# A minibinder against Clostridium flagellin

The starting design is a 70-residue minibinder that lays a helix and a strand against flagellin from Clostridium, the building block of the flagellar filament.

Target sequence: MMINETTNLSASITLKDATGADVTVAYVSTSLDGGTQNFNIALSVQNKTLLDTVGATNIAGETAAQQYTEFETAVKSRAKELGYVIFA

Starting design: SNLSPAERRIRAQMLLDDLFRKMSLEFLAHPGTGAFVEVSTDEKGKVTIIAKNFDTSKYRADIAEIKALQ

Structure prediction before any mutation:
Amino acid sequence: MMINETTNLSASITLKDATGADVTVAYVSTSLDGGTQNFNIALSVQNKTLLDTVGATNIAGETAAQQYTEFETAVKSRAKELGYVIFA
Amino acid sequence: SNLSPAERRIRAQMLLDDLFRKMSLEFLAHPGTGAFVEVSTDEKGKVTIIAKNFDTSKYRADIAEIKALQ
Repeated sequence: MMINETTNLSASITLKDATGADVTVAYVSTSLDGGTQNFNIALSVQNKTLLDTVGATNIAGETAAQQYTEFETAVKSRAKELGYVIFA
Repeated sequence: SNLSPAERRIRAQMLLDDLFRKMSLEFLAHPGTGAFVEVSTDEKGKVTIIAKNFDTSKYRADIAEIKALQ
């Protein structure tokens, strides 16, 4: 028996503002459907100015690119669990 | 090319994975005000790109290569 599962993953990409608090600068999401193996990623900018700041990091010390990479890794891990061939 | 249909789908998906990463990193490095991008496939491998305030024209050749494998 094959169980077809769907899930949505999303994350806020964050960077410290001038006060030292994390603020959302971009939003990233994906929708996974094990039955169709469709794949998507969507990104939206919430704070262009802070994203444009060279060397900016969040409180955890991560850049926007590092946070995207962590999200991509999580998406691929979840897709593998759902039976996506290209991530096996 | 002598790839089987299954091999062509796998290669197309690997190329699409590389395109997602490349496009997403460029999007974050050179953000537009209120910019948005979505890249998706259907089960037949058709690629769709929806963008606002983000120039995707540089990826046109990559998309064509992926479609040619389908």

The binder's first strand pairs with a target strand through backbone hydrogen bonds to target Phe39, Ile41 and Leu43. Its first helix lies alongside, running from target Val85 and Ile86, past Glu72 and Lys76, to Tyr68 and Leu43. In the loop between helix and strand, binder Pro31 rests against target Val45, Lys48, Leu51 and Asp52.

All structures and outcomes here are computed predictions, with no confirmation by experiment.

## Ile10→Val + Arg21→Glu

With Ile10→Val + Arg21→Glu, predicted binding holds steady against the starting design. On the binder helix, the shorter Val10 loses touch with target Val85. Glu21 replaces a salt bridge to target Glu72 with a pairing of like charges, but also removes a positive charge from beside target Lys76, so the effects may partly cancel. Neither mutation is kept.

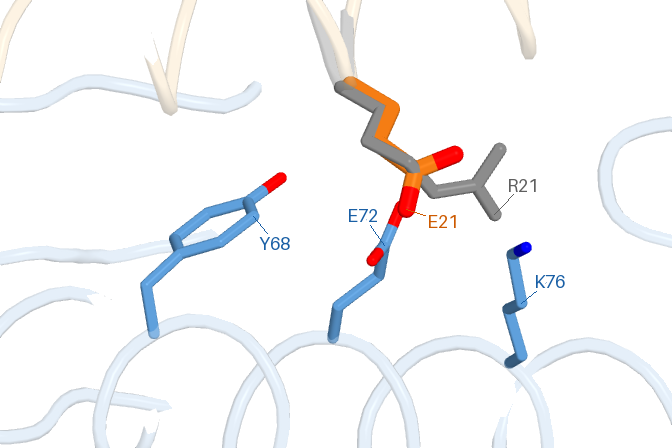
Arg21→Glu near target Tyr68, Glu72 and Lys76, with the old side chain in gray, the new one in orange and target residues in blue. Throughout, dashed lines are the polar contacts of just the one model drawn; the text follows the consensus of the predictions, so the two can differ.

## Lys22→Glu + Pro31→Asp

The model estimates that Lys22→Glu + Pro31→Asp greatly diminishes binding, and it cannot place the binder reliably. Binder Lys22, on the helix, has no lasting contact to lose, whereas Pro31 fits against the target and makes a backbone hydrogen bond to its Lys48. An aspartate beside target Leu51 and Asp52 is a plausible cause, though the two mutations are not separated. Both are dropped.

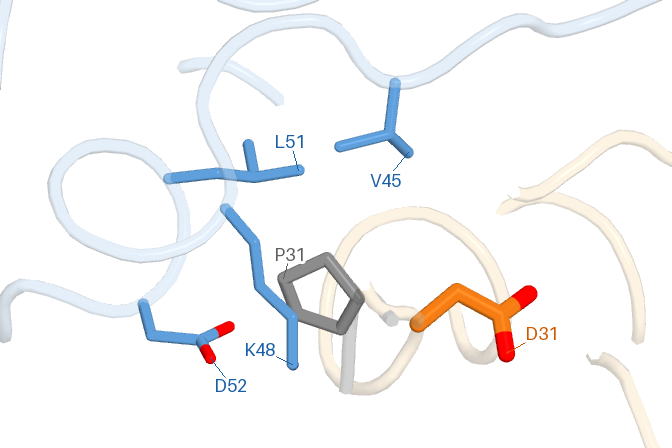
Pro31→Asp with target Val45, Lys48, Leu51 and Asp52.

## Leu28→Glu + Ser40→Tyr

In the Leu28→Glu + Ser40→Tyr design, the predicted association is far weaker than at the start. No trustworthy arrangement of the complex emerges. Before the change, binder Leu28 lies among target Ile13, Leu43 and Tyr68, where burying a carboxylate would probably be costly. On the strand, binder Ser40 meets target Asn40, and a bulky tyrosine there could also contribute. The starting design remains the best design so far.

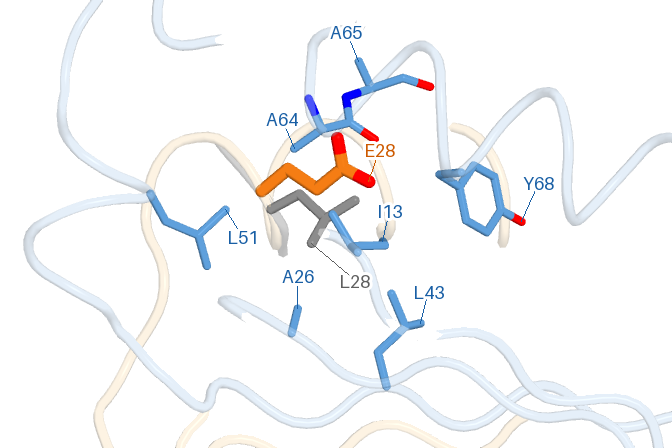
Leu28→Glu, superimposed on the earlier design's pose, among target residues including Ile13, Leu43, Leu51 and Tyr68.

## Ile10→Val

The Ile10→Val design is predicted to engage the target about as strongly as the start does. Valine is one carbon smaller and no longer reaches target Val85 consistently. That contact, at one end of the binder helix, appears to contribute little. Ile10 stays.

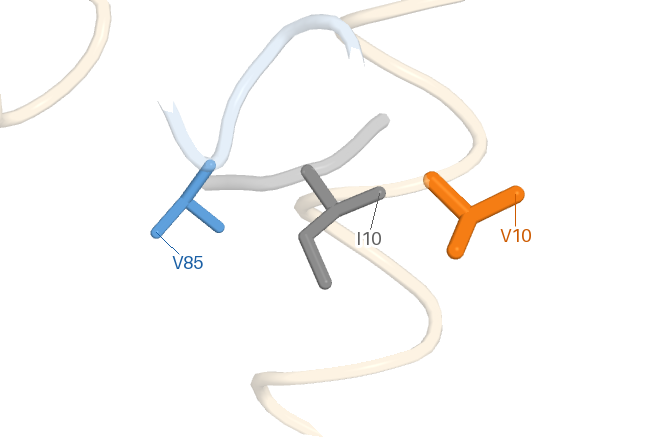
Ile10→Val beside target Val85.

## Asp17→Phe + Gly32→Pro

If we introduce Asp17→Phe + Gly32→Pro, we see tighter predicted binding. On the binder helix, Asp17 forms a salt bridge with target Lys76 but sits close to the like charge of Glu72. Phe17 instead nestles against target Phe39, Phe87, Glu72 and Lys76, suggesting that aromatic rings and the carbon stems of charged side chains make this a largely nonpolar site. Nearby, binder Phe20 and Arg21 gain contact with target Tyr68, although binder Val37 no longer leans on target Leu43.

In the loop, Pro32 only grazes target Val45 and Lys48, as the glycine does, but it may stiffen the backbone. The contacts point toward Phe17 without isolating its effect. Both mutations are carried forward.

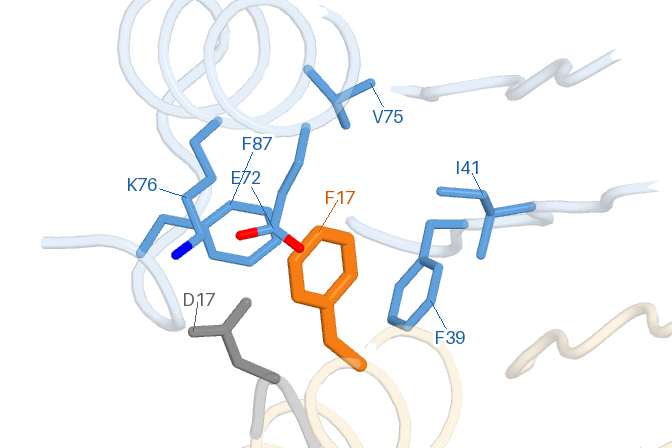
Asp17→Phe among target Phe39, Ile41, Glu72, Val75, Lys76 and Phe87.

## Thr41→Gln

With Thr41→Gln, computed binding stays level with the best design so far. This binder strand position loses its packing against target Phe39 but retains the backbone hydrogen bond to it, which needs no particular side chain. Elsewhere, binder Arg9 gains a hydrogen bond to the backbone of target Gln37. The mutation is not adopted.

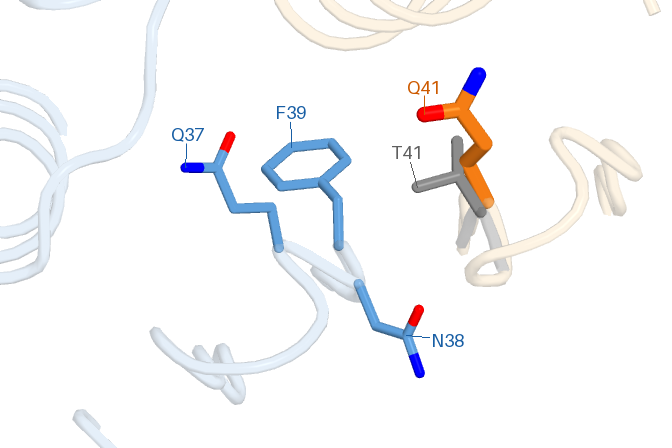
Thr41→Gln beside target Gln37, Asn38 and Phe39.

## Pro31→Trp

The model estimates that Pro31→Trp sharply reduces binding. Despite its size, tryptophan merely brushes target Val45 and Lys48. The binder loop loses its contacts with target Leu51 and Asp52, along with the backbone hydrogen bond to Lys48. Proline's compact ring and restricted backbone probably set the fit here, which would also account for the earlier result with aspartate. Pro31 is retained.

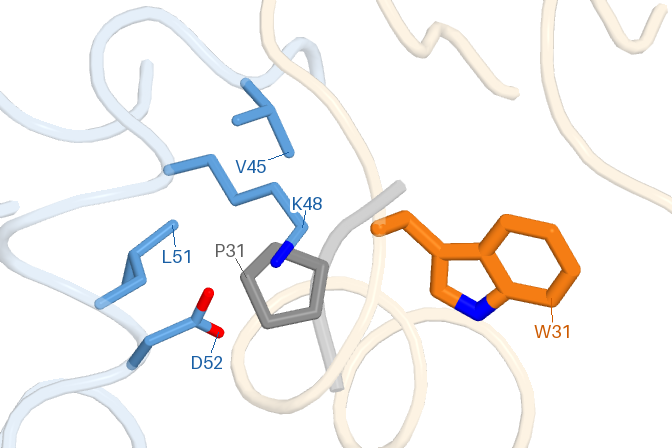
Pro31→Trp with target Val45, Lys48, Leu51 and Asp52.

## Gln13→Leu

In the Gln13→Leu design, the modelled association is weaker than in the best design so far. From the binder helix, Gln13 touches target Phe39 and Ile86 while hydrogen bonding to the backbone of Gln37. Leucine lies against the same residues but has no polar tip. Losing that bond likely explains the decline, even though binder Thr41 gains hydrogen bonds to the target strand. Gln13 stays.

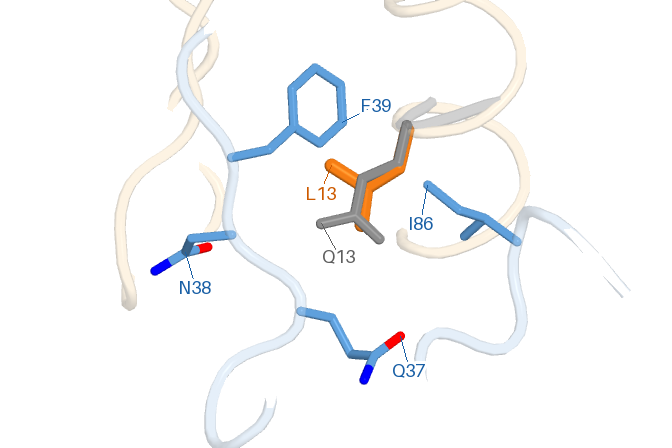
Gln13→Leu near target Gln37, Asn38, Phe39 and Ile86.

## Phe27→Ile

The Phe27→Ile design is predicted to engage the target more strongly than the best design so far. Near the end of the binder helix, Phe27 contacts target Leu43 and Val45, while isoleucine keeps only Leu43. Farther back, binder Phe17 now reaches target Val75. The smaller side chain may let the helix settle more favorably, since the local contacts alone do not explain the gain. Ile27 is carried forward with Phe17 and Pro32.

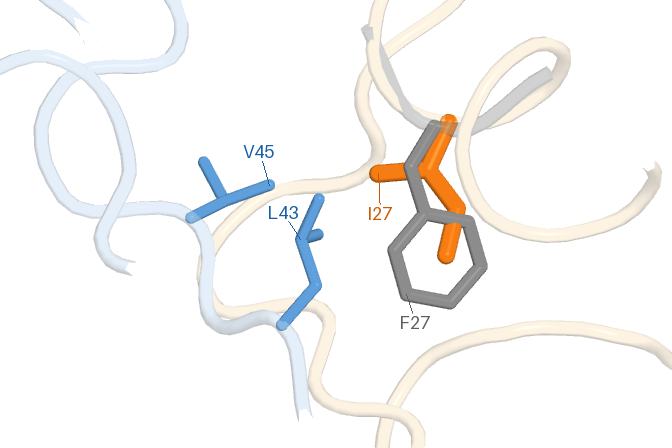
Phe27→Ile beside target Leu43 and Val45.

## Arg21→Ser + Ser24→Ala

Introducing Arg21→Ser + Ser24→Ala into the binder helix gives steady predicted binding. Ser21 trades the salt bridge with target Glu72 for a hydrogen bond and gives up contact with target Tyr68. Ala24 sits against that tyrosine just as serine does. As with glutamate at position 21, the salt bridge seems dispensable, perhaps because arginine is also repelled by target Lys76. Neither mutation is kept.

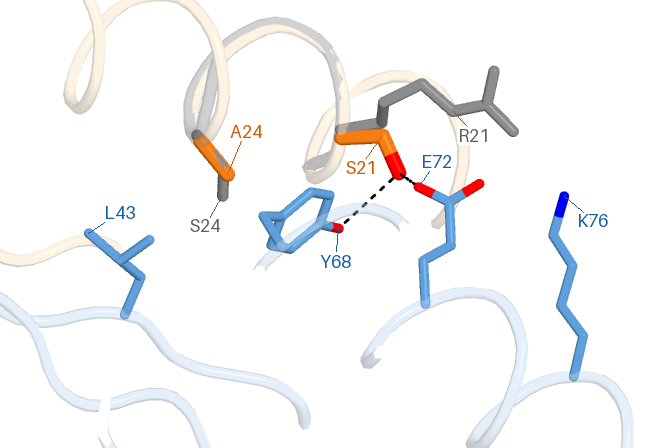
Arg21→Ser + Ser24→Ala with target Leu43, Tyr68, Glu72 and Lys76.

## Pro32→Ser + Ala64→Glu

With Pro32→Ser + Ala64→Glu, expected binding is about unchanged. Ser32 skims target Val45 and Lys48 as proline does, and binder position 64, on the second helix, makes no stable contact in either form. Binder Pro31 loses its contact with target Val45 and its hydrogen bond to Lys48, so these alone probably do not explain its importance. Proline appears optional at position 32, but the best design so far stands.

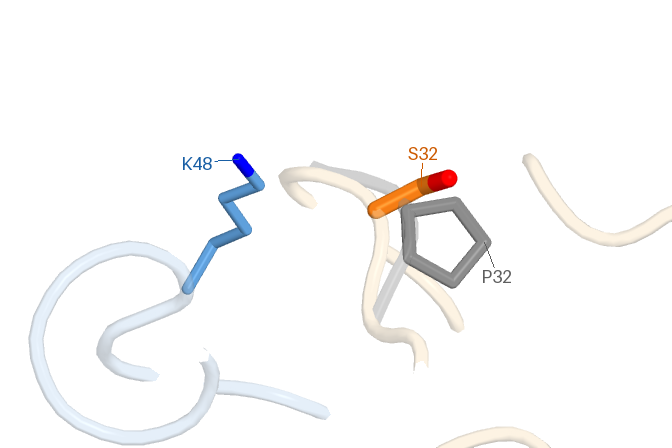
Pro32→Ser beside target Lys48.

## Thr41→Tyr

The model estimates that Thr41→Tyr makes little difference to binding. The backbone hydrogen bond to target Phe39 persists, although binder Phe17 slips away from target Val75. Together with the glutamine result, this suggests that binder position 41 works mainly through its backbone. Thr41 remains.

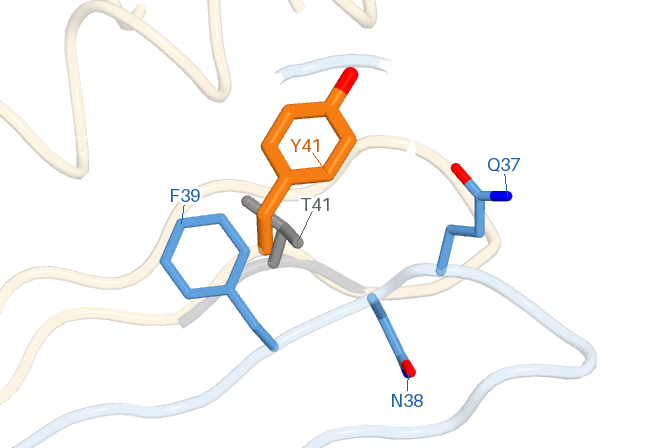
Thr41→Tyr beside target Gln37, Asn38 and Phe39.

## Glu38→Thr

In the Glu38→Thr design, the computed association is about as strong as in the best design so far. Both side chains, on the binder strand, hydrogen bond to target Asn40 and touch Ala42. Threonine adds a bond to the backbone of target Ile41 but gives up packing against Asn40. The exchange appears even, with no evident need for a negative charge, and it is not adopted.

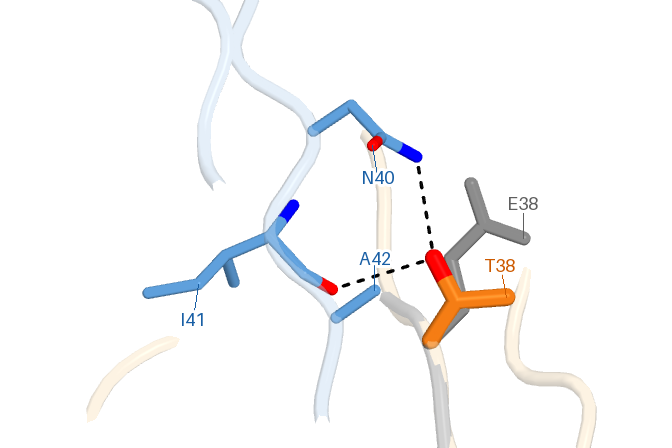
Glu38→Thr with target Asn40, Ile41 and Ala42.

## Met14→Ile

The Met14→Ile design is expected to hold the target about as firmly as the best design so far. Either residue reaches from the binder helix to Ile86 in a target loop. This nonpolar contact seems to accept a branched side chain as readily as a flexible one. Met14 stays.

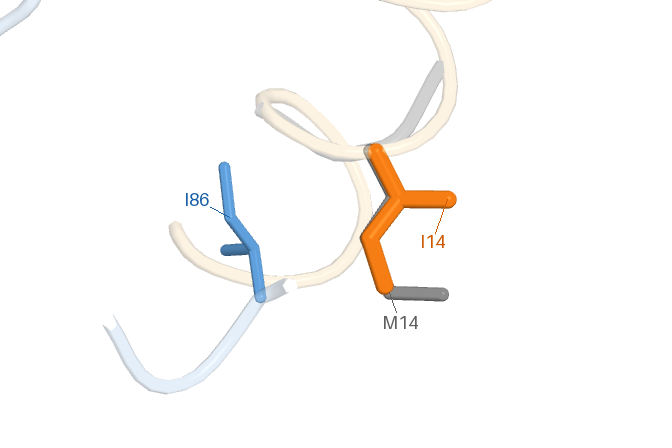
Met14→Ile beside target Ile86.

## Arg21→His + Ala35→Trp

If we introduce Arg21→His + Ala35→Trp, we see looser predicted binding. His21 hydrogen bonds to target Glu72 in place of the salt bridge and loses contact with Tyr68. In the binder loop, Trp35 preserves alanine's backbone hydrogen bond and packing with target Val45. Because position 21 tolerates serine and glutamate in other designs, the bulk of tryptophan is a reasonable suspect, but the contacts do not settle the cause. Both mutations are dropped.

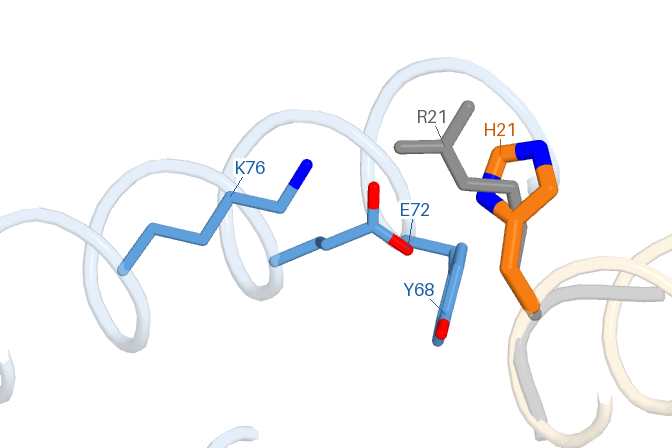
Arg21→His near target Tyr68, Glu72 and Lys76.

## Ser24→Phe

The model estimates that Ser24→Phe weakens binding greatly. Serine touches only target Tyr68, whereas the ring extends from the binder helix to target Ile41, Ala42 and Leu43 as well. Binder Phe20, one turn away, loses target Ala42 and Leu43 and picks up Phe39, while binder Phe17 loses target Val75. The new ring apparently crowds its neighbor out of space that is already well filled. Ser24 is retained.

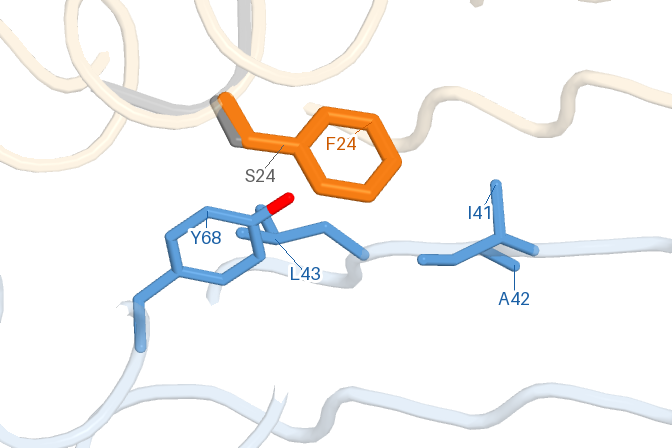
Ser24→Phe among target Ile41, Ala42, Leu43 and Tyr68.

## Leu28→Val

In the Leu28→Val design, predicted binding is about as strong as in the best design so far. Binder Leu28 reaches target Ile13, Leu43, Leu51, Ala64 and Tyr68, while the shorter valine touches only Ala65. The contacts do not explain why so large a change costs so little. Set beside the earlier glutamate design, it suggests that nonpolar character may matter more here than size. Leu28 stays.

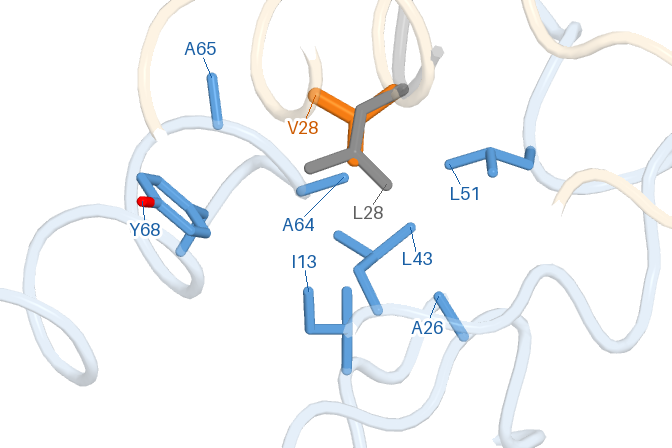
Leu28→Val among target residues including Ile13, Leu43, Leu51, Ala65 and Tyr68.

## Asp17→Phe + Phe27→Ile + Gly32→Pro

The best design overall carries Asp17→Phe + Phe27→Ile + Gly32→Pro. It is predicted to bind far better than the start, and its interface is modelled with confidence.

Final design: SNLSPAERRIRAQMLLFDLFRKMSLEILAHPPTGAFVEVSTDEKGKVTIIAKNFDTSKYRADIAEIKALQ

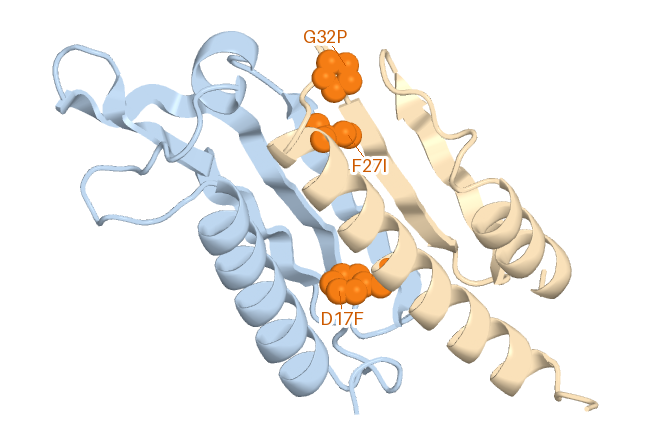
The final complex, with the target in pale blue, the binder in pale orange and the side chains that differ from the start as orange spheres.

## What this target wants from a binder

The predictions favor a strand that pairs with the target's strand, beside a helix that covers the adjoining nonpolar surface. Binder positions 35, 37, 39 and 41 supply the backbone hydrogen bonds. On the helix, the favored arrangement has an aromatic residue at 17 facing target Phe39 and Phe87, with binder Phe20 over target Ile41 and Leu43. It also has a hydrogen-bonding glutamine at 13, a small residue at 24, isoleucine in preference to phenylalanine at 27 and an aliphatic residue at 28. The loop does best with proline at 31.

Binder positions 10, 14, 32, 38 and 41 accept the substitutions tried, and the salt bridge from 21 appears optional. The predictions argue against large rings at 24 or 31 and against leucine at 13. Less certainly, because the evidence comes from paired mutations, they also disfavor negative charge at 28 or 31 and tryptophan at 35.